Biochemist: How does a small protein grip a site that combines an exposed strand, a hydrophobic patch and a cluster of positive charges? That is the problem posed by this DUF4189 domain-containing protein from Lysobacter.

The target sequence is: MQFRHLALAGILLAGVWTQARAEQGCPDGFTPNPAPTGTPGTNQCIPVGSFGGSLDYSGWNNSYGAIYFDSGKGLVGIGEAQKNRRGARKQALQHCRSKGGTDCKEVLWYSNGCAAVAWGPGKAGQGFTMEVRSQATVGAAVAAAKQACAPNSASGECEVFYSGCSEPVPFSGRL

The starting minibinder, of 64 residues, is: MEYTKAERAALEIAQEVLNGELTEEQIEIEELESGEDFHYFRVIVYYDEDPEDAQTLDIEIKEN

In silico complex, binder last:
């Protein structure tokens, strides 16, 4: 009997101290920031839902490509579907070098699209002519590269040496 | 810097899509277009000081 009443009173007194709000986390309408903690200036609490209801979202993670060329050796390097511009440049440079390129230089970089390289015989029997284009679709890139190349070709025509795409990666969700 | 409510949603979405924690110092947010119930953002995520290492997301947000 005595211990029941004492335990009840002790719990109530301890409950008063456990009501301290210093350990409660974020204020009402806020949630812990999922970003890395321990970095100075990082917000520890962020609003729950910016609009007061659910948010639908959709979008694109951008995708990058690049084309490198060693003009002295006639070697093309390709970078495709990379997450950033550096990744595309690195892949294209390494590809050009892996084929024996010693003076590989960027000709073009692009994002969220396609590229094509067209080649033909150079006028006066001197080497070759080359044009590089990027467009939203591979068909458009091929057409643009060939159209740009053909007037500079001794045969009046150019062939597609390369075509490829760096397509953006779609995402969707709800907050 | 101070983000709008819509910009904070874009940050949260970027963290979800990239499956990673991001600080406000890593992020550049550009509003491309907005209306009463939608926003289009470009979010640029920097992993170091080199802008060529940045990753770019284009995000549409719709309020239901």
């Amino acid at each position: 009997m005595q211990f029941r009443h004492l335990a009840l009173a002790g719990i109530l007194l301890a409950g008063v101290w456990t009501q301290a709000r210093a350990e409660q986390g974020c204020p009402d309408g806020f949630t812990p920031n999922p970003a890395p903690t321990g970095t100075p200036g990082t917000n520890q609490c962020i609003p729950v839902g910016s609009f007061g209801g659910s948010l639908d979202y959709s979008g694109w993670n951008n995708s990058y490509g690049a084309i490198y060329f060693d003009s002295g050796k006639g070697l093309v390097g390709i970078g495709e579907a990379q997450k950033n511009r550096r990744g595309a440049r690195k892949q294209a440079l390494q590809h050009c070098r892996s084929k024996g390129g010693t003076d590989c230089k960027e000709v073009l970089w692009y994002s969220n699209g396609c590229a094509a390289v067209a080649w033909g015989p150079g006028k006066a029997g001197q080497g070759f002519t080359m044009e590089v284009r990027s467009q939203a679709t591979v068909g458009a890139a091929v057409a643009a590269a060939k159209q740009a190349c053909a007037p500079n070709s001794a045969s009046g025509e150019c062939e597609v040496f390369y075509s490829g795409c760096s397509e953006p990666v779609p995402f969707s969700g709800r907050l | 810097m101070e983000y709008t409510k819509a910009e904070r949603a874009a940050l949260e979405i970027a963290q979800e899509v990239l499956n990673g924690e991001l600080t406000e110092e890593q992020i550049e947010i550009e509003e491309l277009e907005s209306g009463e119930d939608f926003h289009y953002f470009r979010v640029i995520v920097y992993y170091d000081e080199d802008p060529e290492d940045a990753q770019t997301l284009d995000i549409e947000i719709k309020e239901n």

Structural biologist: Every complex we discuss is a model, and every binding outcome is predicted from such models, not measured. At the start, the binder's third strand and tail form backbone hydrogen bonds with target S54, D56, S58, W60 and N62. Its first helix rests against target Y57, F171 and L175, while an acidic loop meets target R85, R86 and R89.

Biochemist: Binder I13, in the helix, touches target Y57 and L175, and binder I59, in the third strand, touches target F171. Does I13->Y/I59->N compromise recognition of the target?

Structural biologist: Yes, predicted recognition is severely compromised, and the variant cannot be placed reliably. A bulkier ring and a polar amide may both fit the hydrophobic patch poorly. The starting design remains the parent, the best design so far, on which the next variant is built.

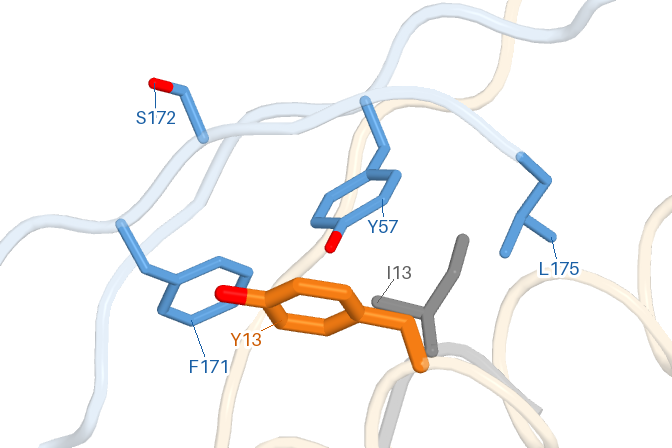
I13->Y is overlaid on the parent's pose near target Y57, F171 and L175, with the old side chain gray, the new one orange and target residues blue. Here and below, any dashes link polar atoms that lie close in one sampled model; the description keeps to bonds found in a majority of the models.

Biochemist: Binder E63 lies against target L55, and binder N64 hydrogen-bonds to target S54 and D56. Does the E63->P/N64->E variant still hold on as well as before?

Structural biologist: No, it is predicted to hold on less well. The binder shifts, leaving its P63 and E64 only grazing target L55 and S54, respectively. Proline may distort the end of the strand, and glutamate may be unwelcome near the acidic target D56.

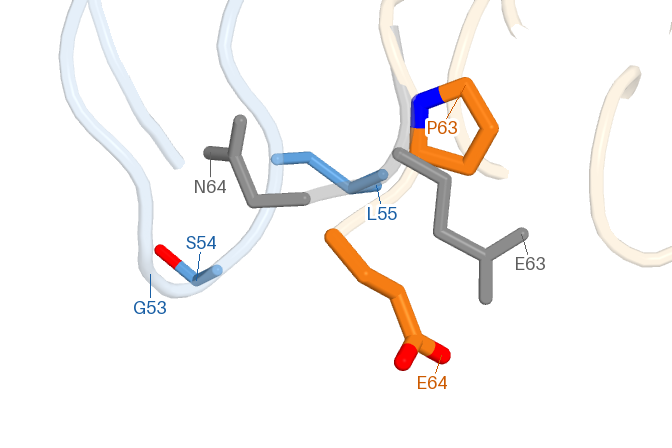
E63->P/N64->E is shown near target G53, S54 and L55, with the parent overlaid on the new pose.

Biochemist: Does I13->H/N64->I favour binding or disfavour it? It alters the helix contact with target Y57 and L175, and the tail that bonds to target S54 and D56.

Structural biologist: It disfavours binding in the model. Binder H13 touches target Y57 and F171, while binder I64 keeps the backbone bond to target S54 and rests on D56 without the old side-chain hydrogen bonds. The binder moves and gains contacts elsewhere, but its V17 leaves target F171. Either mutation could account for the decline.

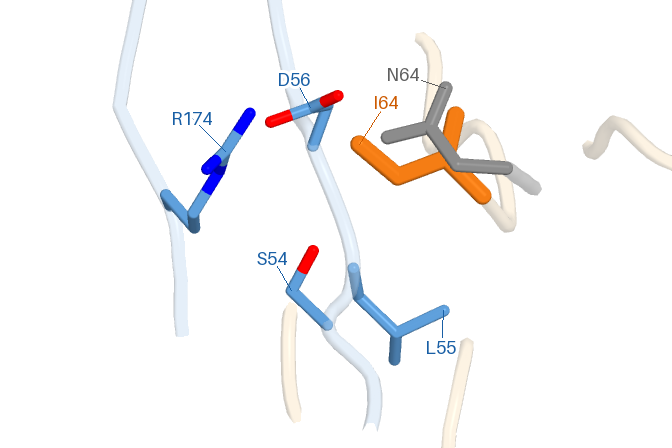
N64->I is shown with target S54, L55, D56 and R174.

Biochemist: Binder A9 just brushes target F51, L55 and L175, a helical turn from binder I13 and its contacts with target Y57 and L175. How would binding shift with A9->M/I13->M?

Structural biologist: It is predicted to weaken greatly, with no dependable binding arrangement. Both replacements are hydrophobic, which suggests that size and shape also matter on this helix face.

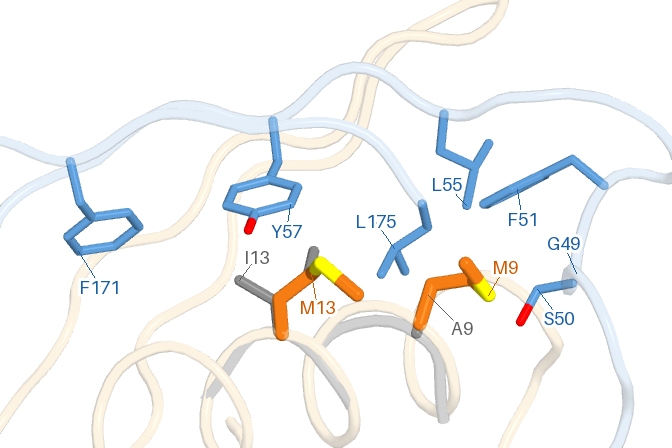
A9->M/I13->M is overlaid on the parent's pose near target F51, L55, Y57, F171 and L175.

Biochemist: Binder A6 grazes target F51, and binder L57, in the third strand, sits against target N61. Is A6->V/L57->F predicted to be the better binder?

Structural biologist: No, it is predicted to be far worse, and its placement is uncertain. Both side chains grow, so crowding is plausible, though neither can be singled out.

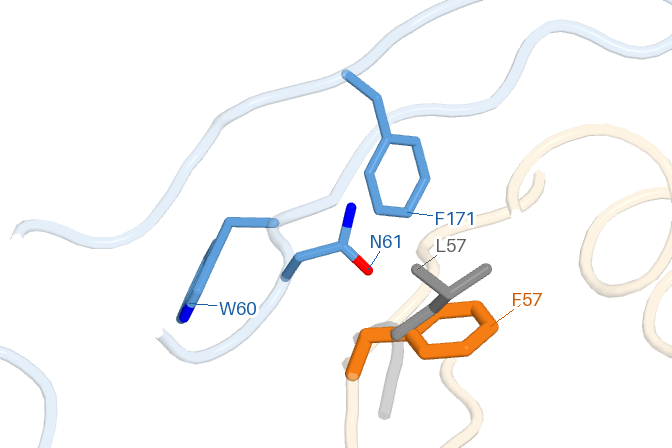
L57->F is shown with target W60, N61 and F171.

Biochemist: Binder loop residues L22 and E24 make no consistent contact with the target. Is L22->I/E24->S expected to increase affinity?

Structural biologist: No, little change is expected. The replacements make no lasting contact either, which probably explains the tolerance. The parent stays.

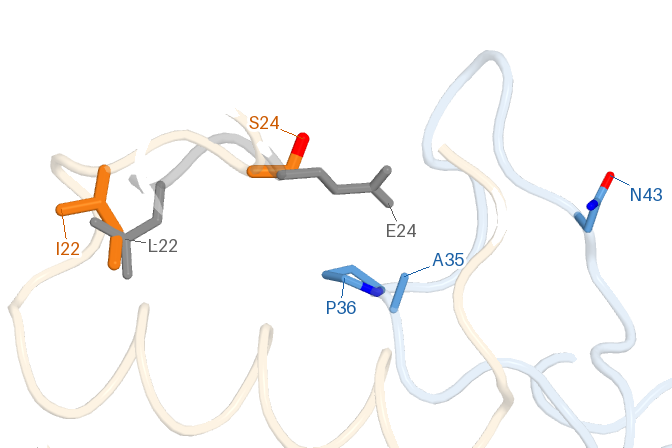
L22->I/E24->S is shown with target A35, P36 and N43.

Biochemist: Binder H39, in the second strand, has no regular target partner, and binder loop residue A54 only skims target K83 and N84. Does H39->V/A54->E compromise recognition?

Structural biologist: No, predicted recognition is essentially unaffected. In a shifted pose, binder V39 reaches target F51, while binder E52 loses its packing against target R86. Binder E54 still only skims the target, so its charge apparently adds little. Neither mutation is kept.

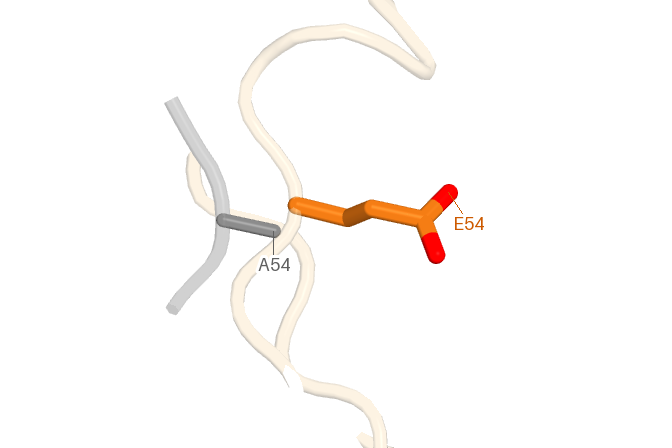
A54->E is shown with no target residue near enough to be drawn.

Biochemist: In the acidic loop, binder D50 and D53 both form salt bridges with target R86. Does D50->K/D53->T still hold on as well as the parent?

Structural biologist: Yes, about as well in the prediction, though it is not adopted. Both bridges disappear, and binder K50 puts a positive charge near target R86. Binder T53 preserves the aspartate's backbone hydrogen bond to target N84 and its packing on target R86. Perhaps those contacts matter more than the bridges, for which water competes.

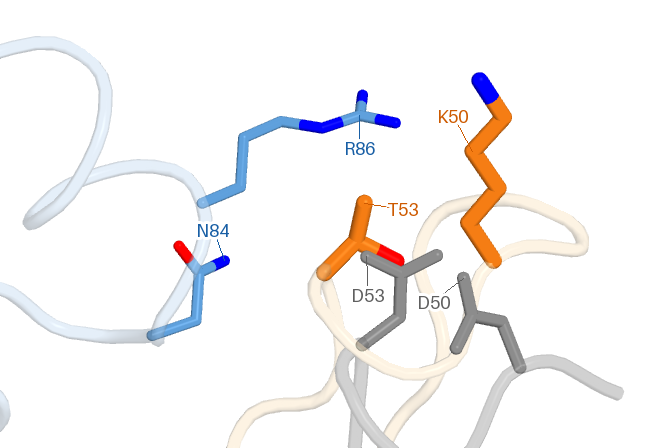
D50->K/D53->T is shown with target N84 and R86.

Biochemist: Binder K5, in the helix, has no stable target contact, whereas binder L57 leans on target N61. Does K5->H/L57->E favour binding or disfavour it?

Structural biologist: It strongly disfavours predicted binding, and no convincing complex emerges. Partly burying a charge in place of leucine could be costly. Both variants that replace binder L57 fare badly, although each carries another mutation.

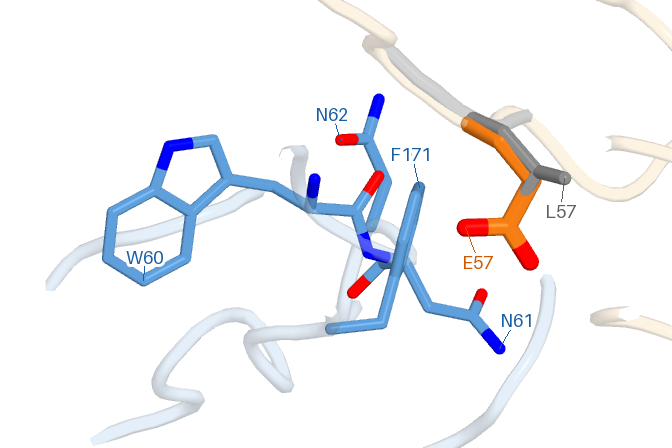
L57->E is overlaid on the parent's pose near target W60, N61, N62 and F171.

Biochemist: Binder A6 lightly touches target F51, and binder D58 pairs backbone to backbone with target W60. How would binding shift with A6->P/D58->N?

Structural biologist: It is predicted to strengthen, and this variant becomes the parent. Binder N58 keeps the backbone pairing, packs against target W60 and hydrogen-bonds to target N62. The pose adjusts, binder L57 leaves target N61, and binder P6 has no persistent contact. A neutral amide may suit the neighbouring tryptophan better than a carboxylate does, but proline could also contribute through the helix.

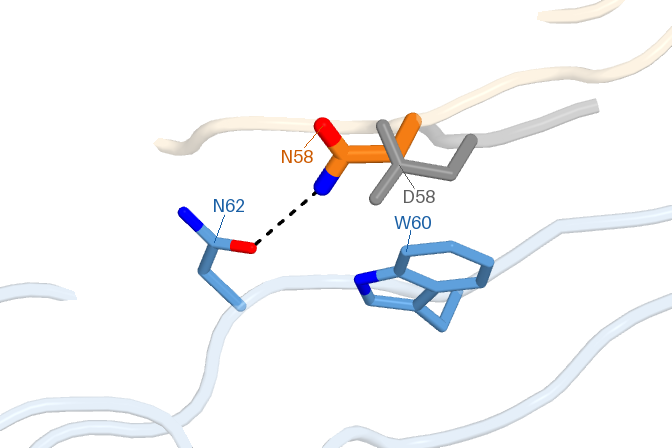
D58->N is shown with target W60 and N62.

Biochemist: In this parent, binder A9 grazes target L55 and L175, and binder I13 still rests on target Y57 and L175. Is A9->K/I13->Y predicted to be the better binder?

Structural biologist: No, it is predicted to be much worse. Binder Y13 retains both partners, but K9 finds none. The binder moves, its I61 loses target L55, and its N64 loses the hydrogen bond to target D56. Larger helix residues may be prying the end of the strand out of position.

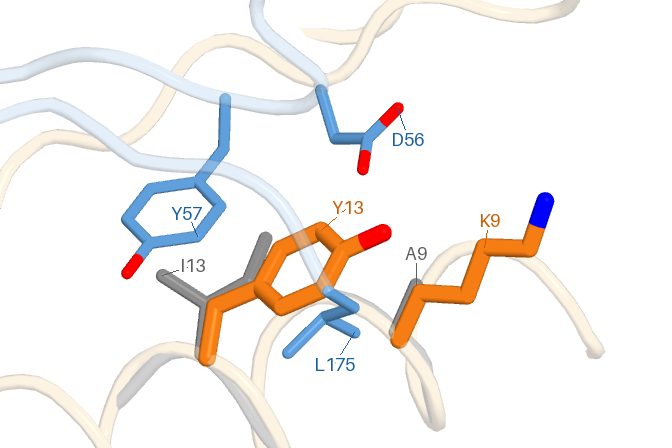
A9->K/I13->Y is shown near target D56, Y57 and L175, with the parent overlaid on the new pose.

Biochemist: Binder V17, in the helix, touches target F171, and the backbone of binder E60 pairs with target S58. Does V17->W/E60->S hold on as well as before?

Structural biologist: No, its computed hold is far weaker. Yet both contacts survive, and binder N64 even gains contacts with target S54. The contacts do not explain this result.

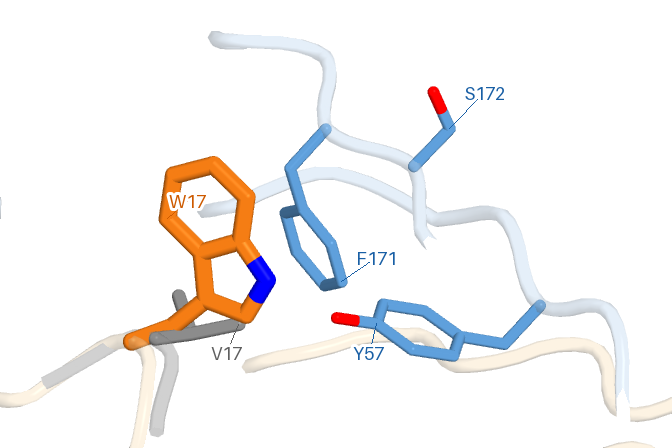
V17->W is shown near target Y57, F171 and S172, with the parent overlaid on the new pose.

Biochemist: In the third strand, binder Q55 hydrogen-bonds to target N61 and lies against target K83, while binder I61 touches target L55. Does Q55->E/I61->V compromise recognition?

Structural biologist: No, predicted recognition improves, making this the new parent. Binder E55 trades the hydrogen bond for a salt bridge with target K83, and the smaller binder V61 still reaches target L55. As the pose shifts, binder L57 regains target N61. Charge pairing is a plausible reason, although the valine may also help the strand settle.

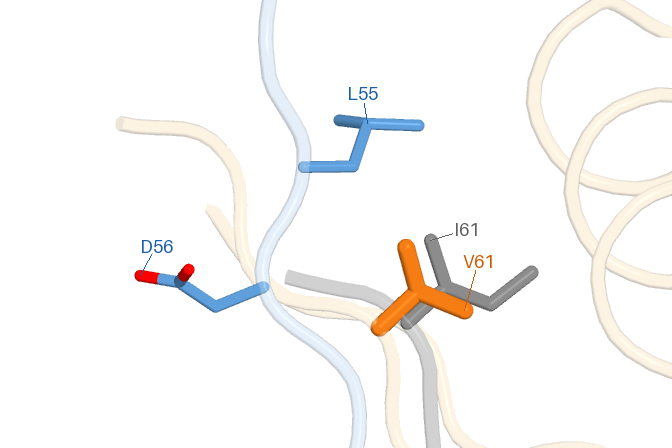
I61->V is shown with target L55 and D56.

Biochemist: Binder E52 makes backbone hydrogen bonds with target R85 and R86, and a salt bridge with target R89. Binder E60 pairs with target S58. Does E52->D/E60->L still hold on as well?

Structural biologist: Yes, it is predicted to hold about as well, so the parent stays. Binder D52 keeps those bonds and adds a salt bridge with target R85, while binder L60 maintains the strand pairing. Both positions may work mainly through their backbones.

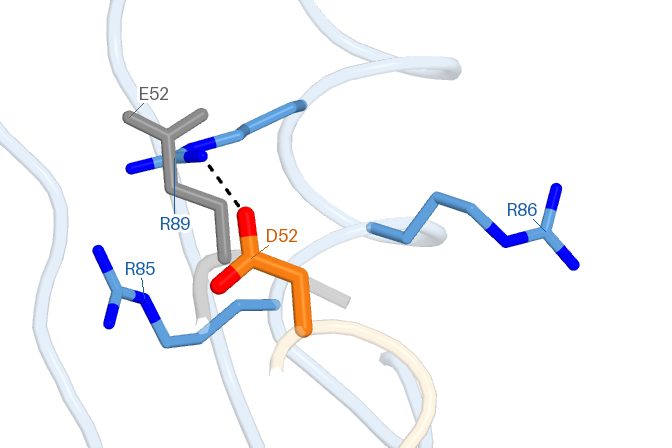
E52->D is shown with target R85, R86 and R89.

Biochemist: Binder R42, in the second strand, has no sustained target contact, unlike binder E52 among the target's arginines. Does R42->E/E52->D favour binding or disfavour it?

Structural biologist: Neither, the model suggests, and the parent is retained. Binder E42 stays unengaged, binder D52 again bridges to target R85 and R89, and binder L57 loses a contact with target F171. Extra charge pairing in this loop seems to buy little.

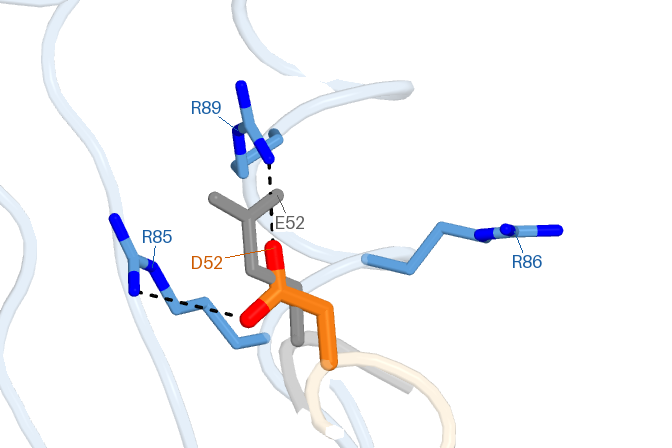
E52->D is drawn beside target R85, R86 and R89.

Biochemist: Binder E55 has its salt bridge with target K83, and binder E60 its backbone bond with target S58. How would binding shift with E55->Y/E60->L?

Structural biologist: It is expected to weaken sharply. Binder Y55 lies against target K83 and N84 without the bridge, the pose changes, and binder N64 loses a hydrogen bond to target S54. Binder L60 keeps its pairing and is tolerated alongside E52->D, so suspicion falls on the tyrosine, through lost charge, added bulk or both.

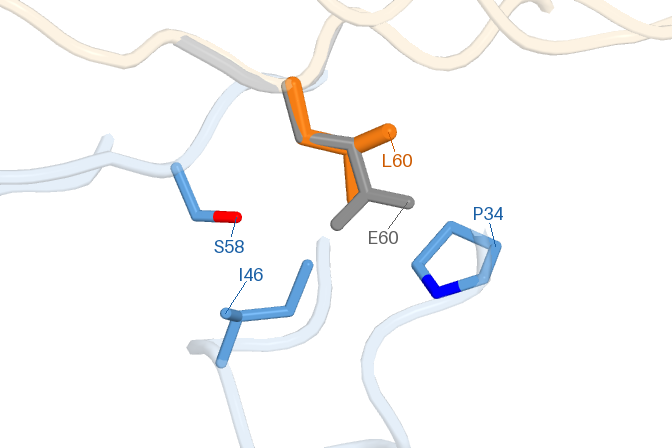
E60->L is shown near target P34, I46 and S58, with the parent overlaid on the new pose.

Biochemist: Which design comes out best overall?

Structural biologist: The one carrying A6->P/Q55->E/D58->N/I61->V. It is predicted to bind far better than the starting design, and its interface is modelled with confidence.

Its sequence is: MEYTKPERAALEIAQEVLNGELTEEQIEIEELESGEDFHYFRVIVYYDEDPEDAETLNIEVKEN

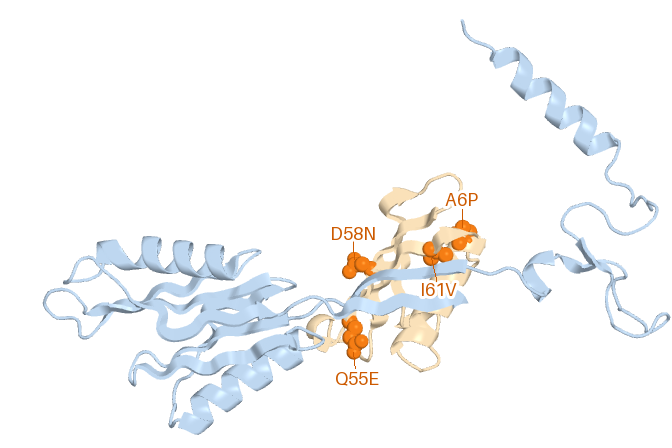
The whole final complex is shown with the target pale blue, the binder pale orange and the side chains that differ from the start as orange spheres.

Biochemist: What does this target want from a binder, then?

Structural biologist: The predictions favour a strand whose backbone pairs with target D56, S58, W60 and N62, ending in an asparagine that hydrogen-bonds to target S54. They favour aliphatic side chains of modest size around it: binder I13 against target Y57 and L175, binder V17, L57 and I59 against target F171, and binder V61 against target L55. They also favour an acid at binder position 55, facing target K83, and a neutral amide at binder position 58, beside target W60 and N62. Since the mutations come in pairs, these individual preferences remain inferences.

The binder's acidic loop appears more forgiving, as salt bridges to the target's arginines come and go with little predicted effect while its backbone bonds persist. The predictions argue against enlarging binder A9, I13 or V17, putting aromatic rings at binder positions 55 or 57, making binder L57 or I59 polar, and disrupting the hydrogen bonds of the binder's tail.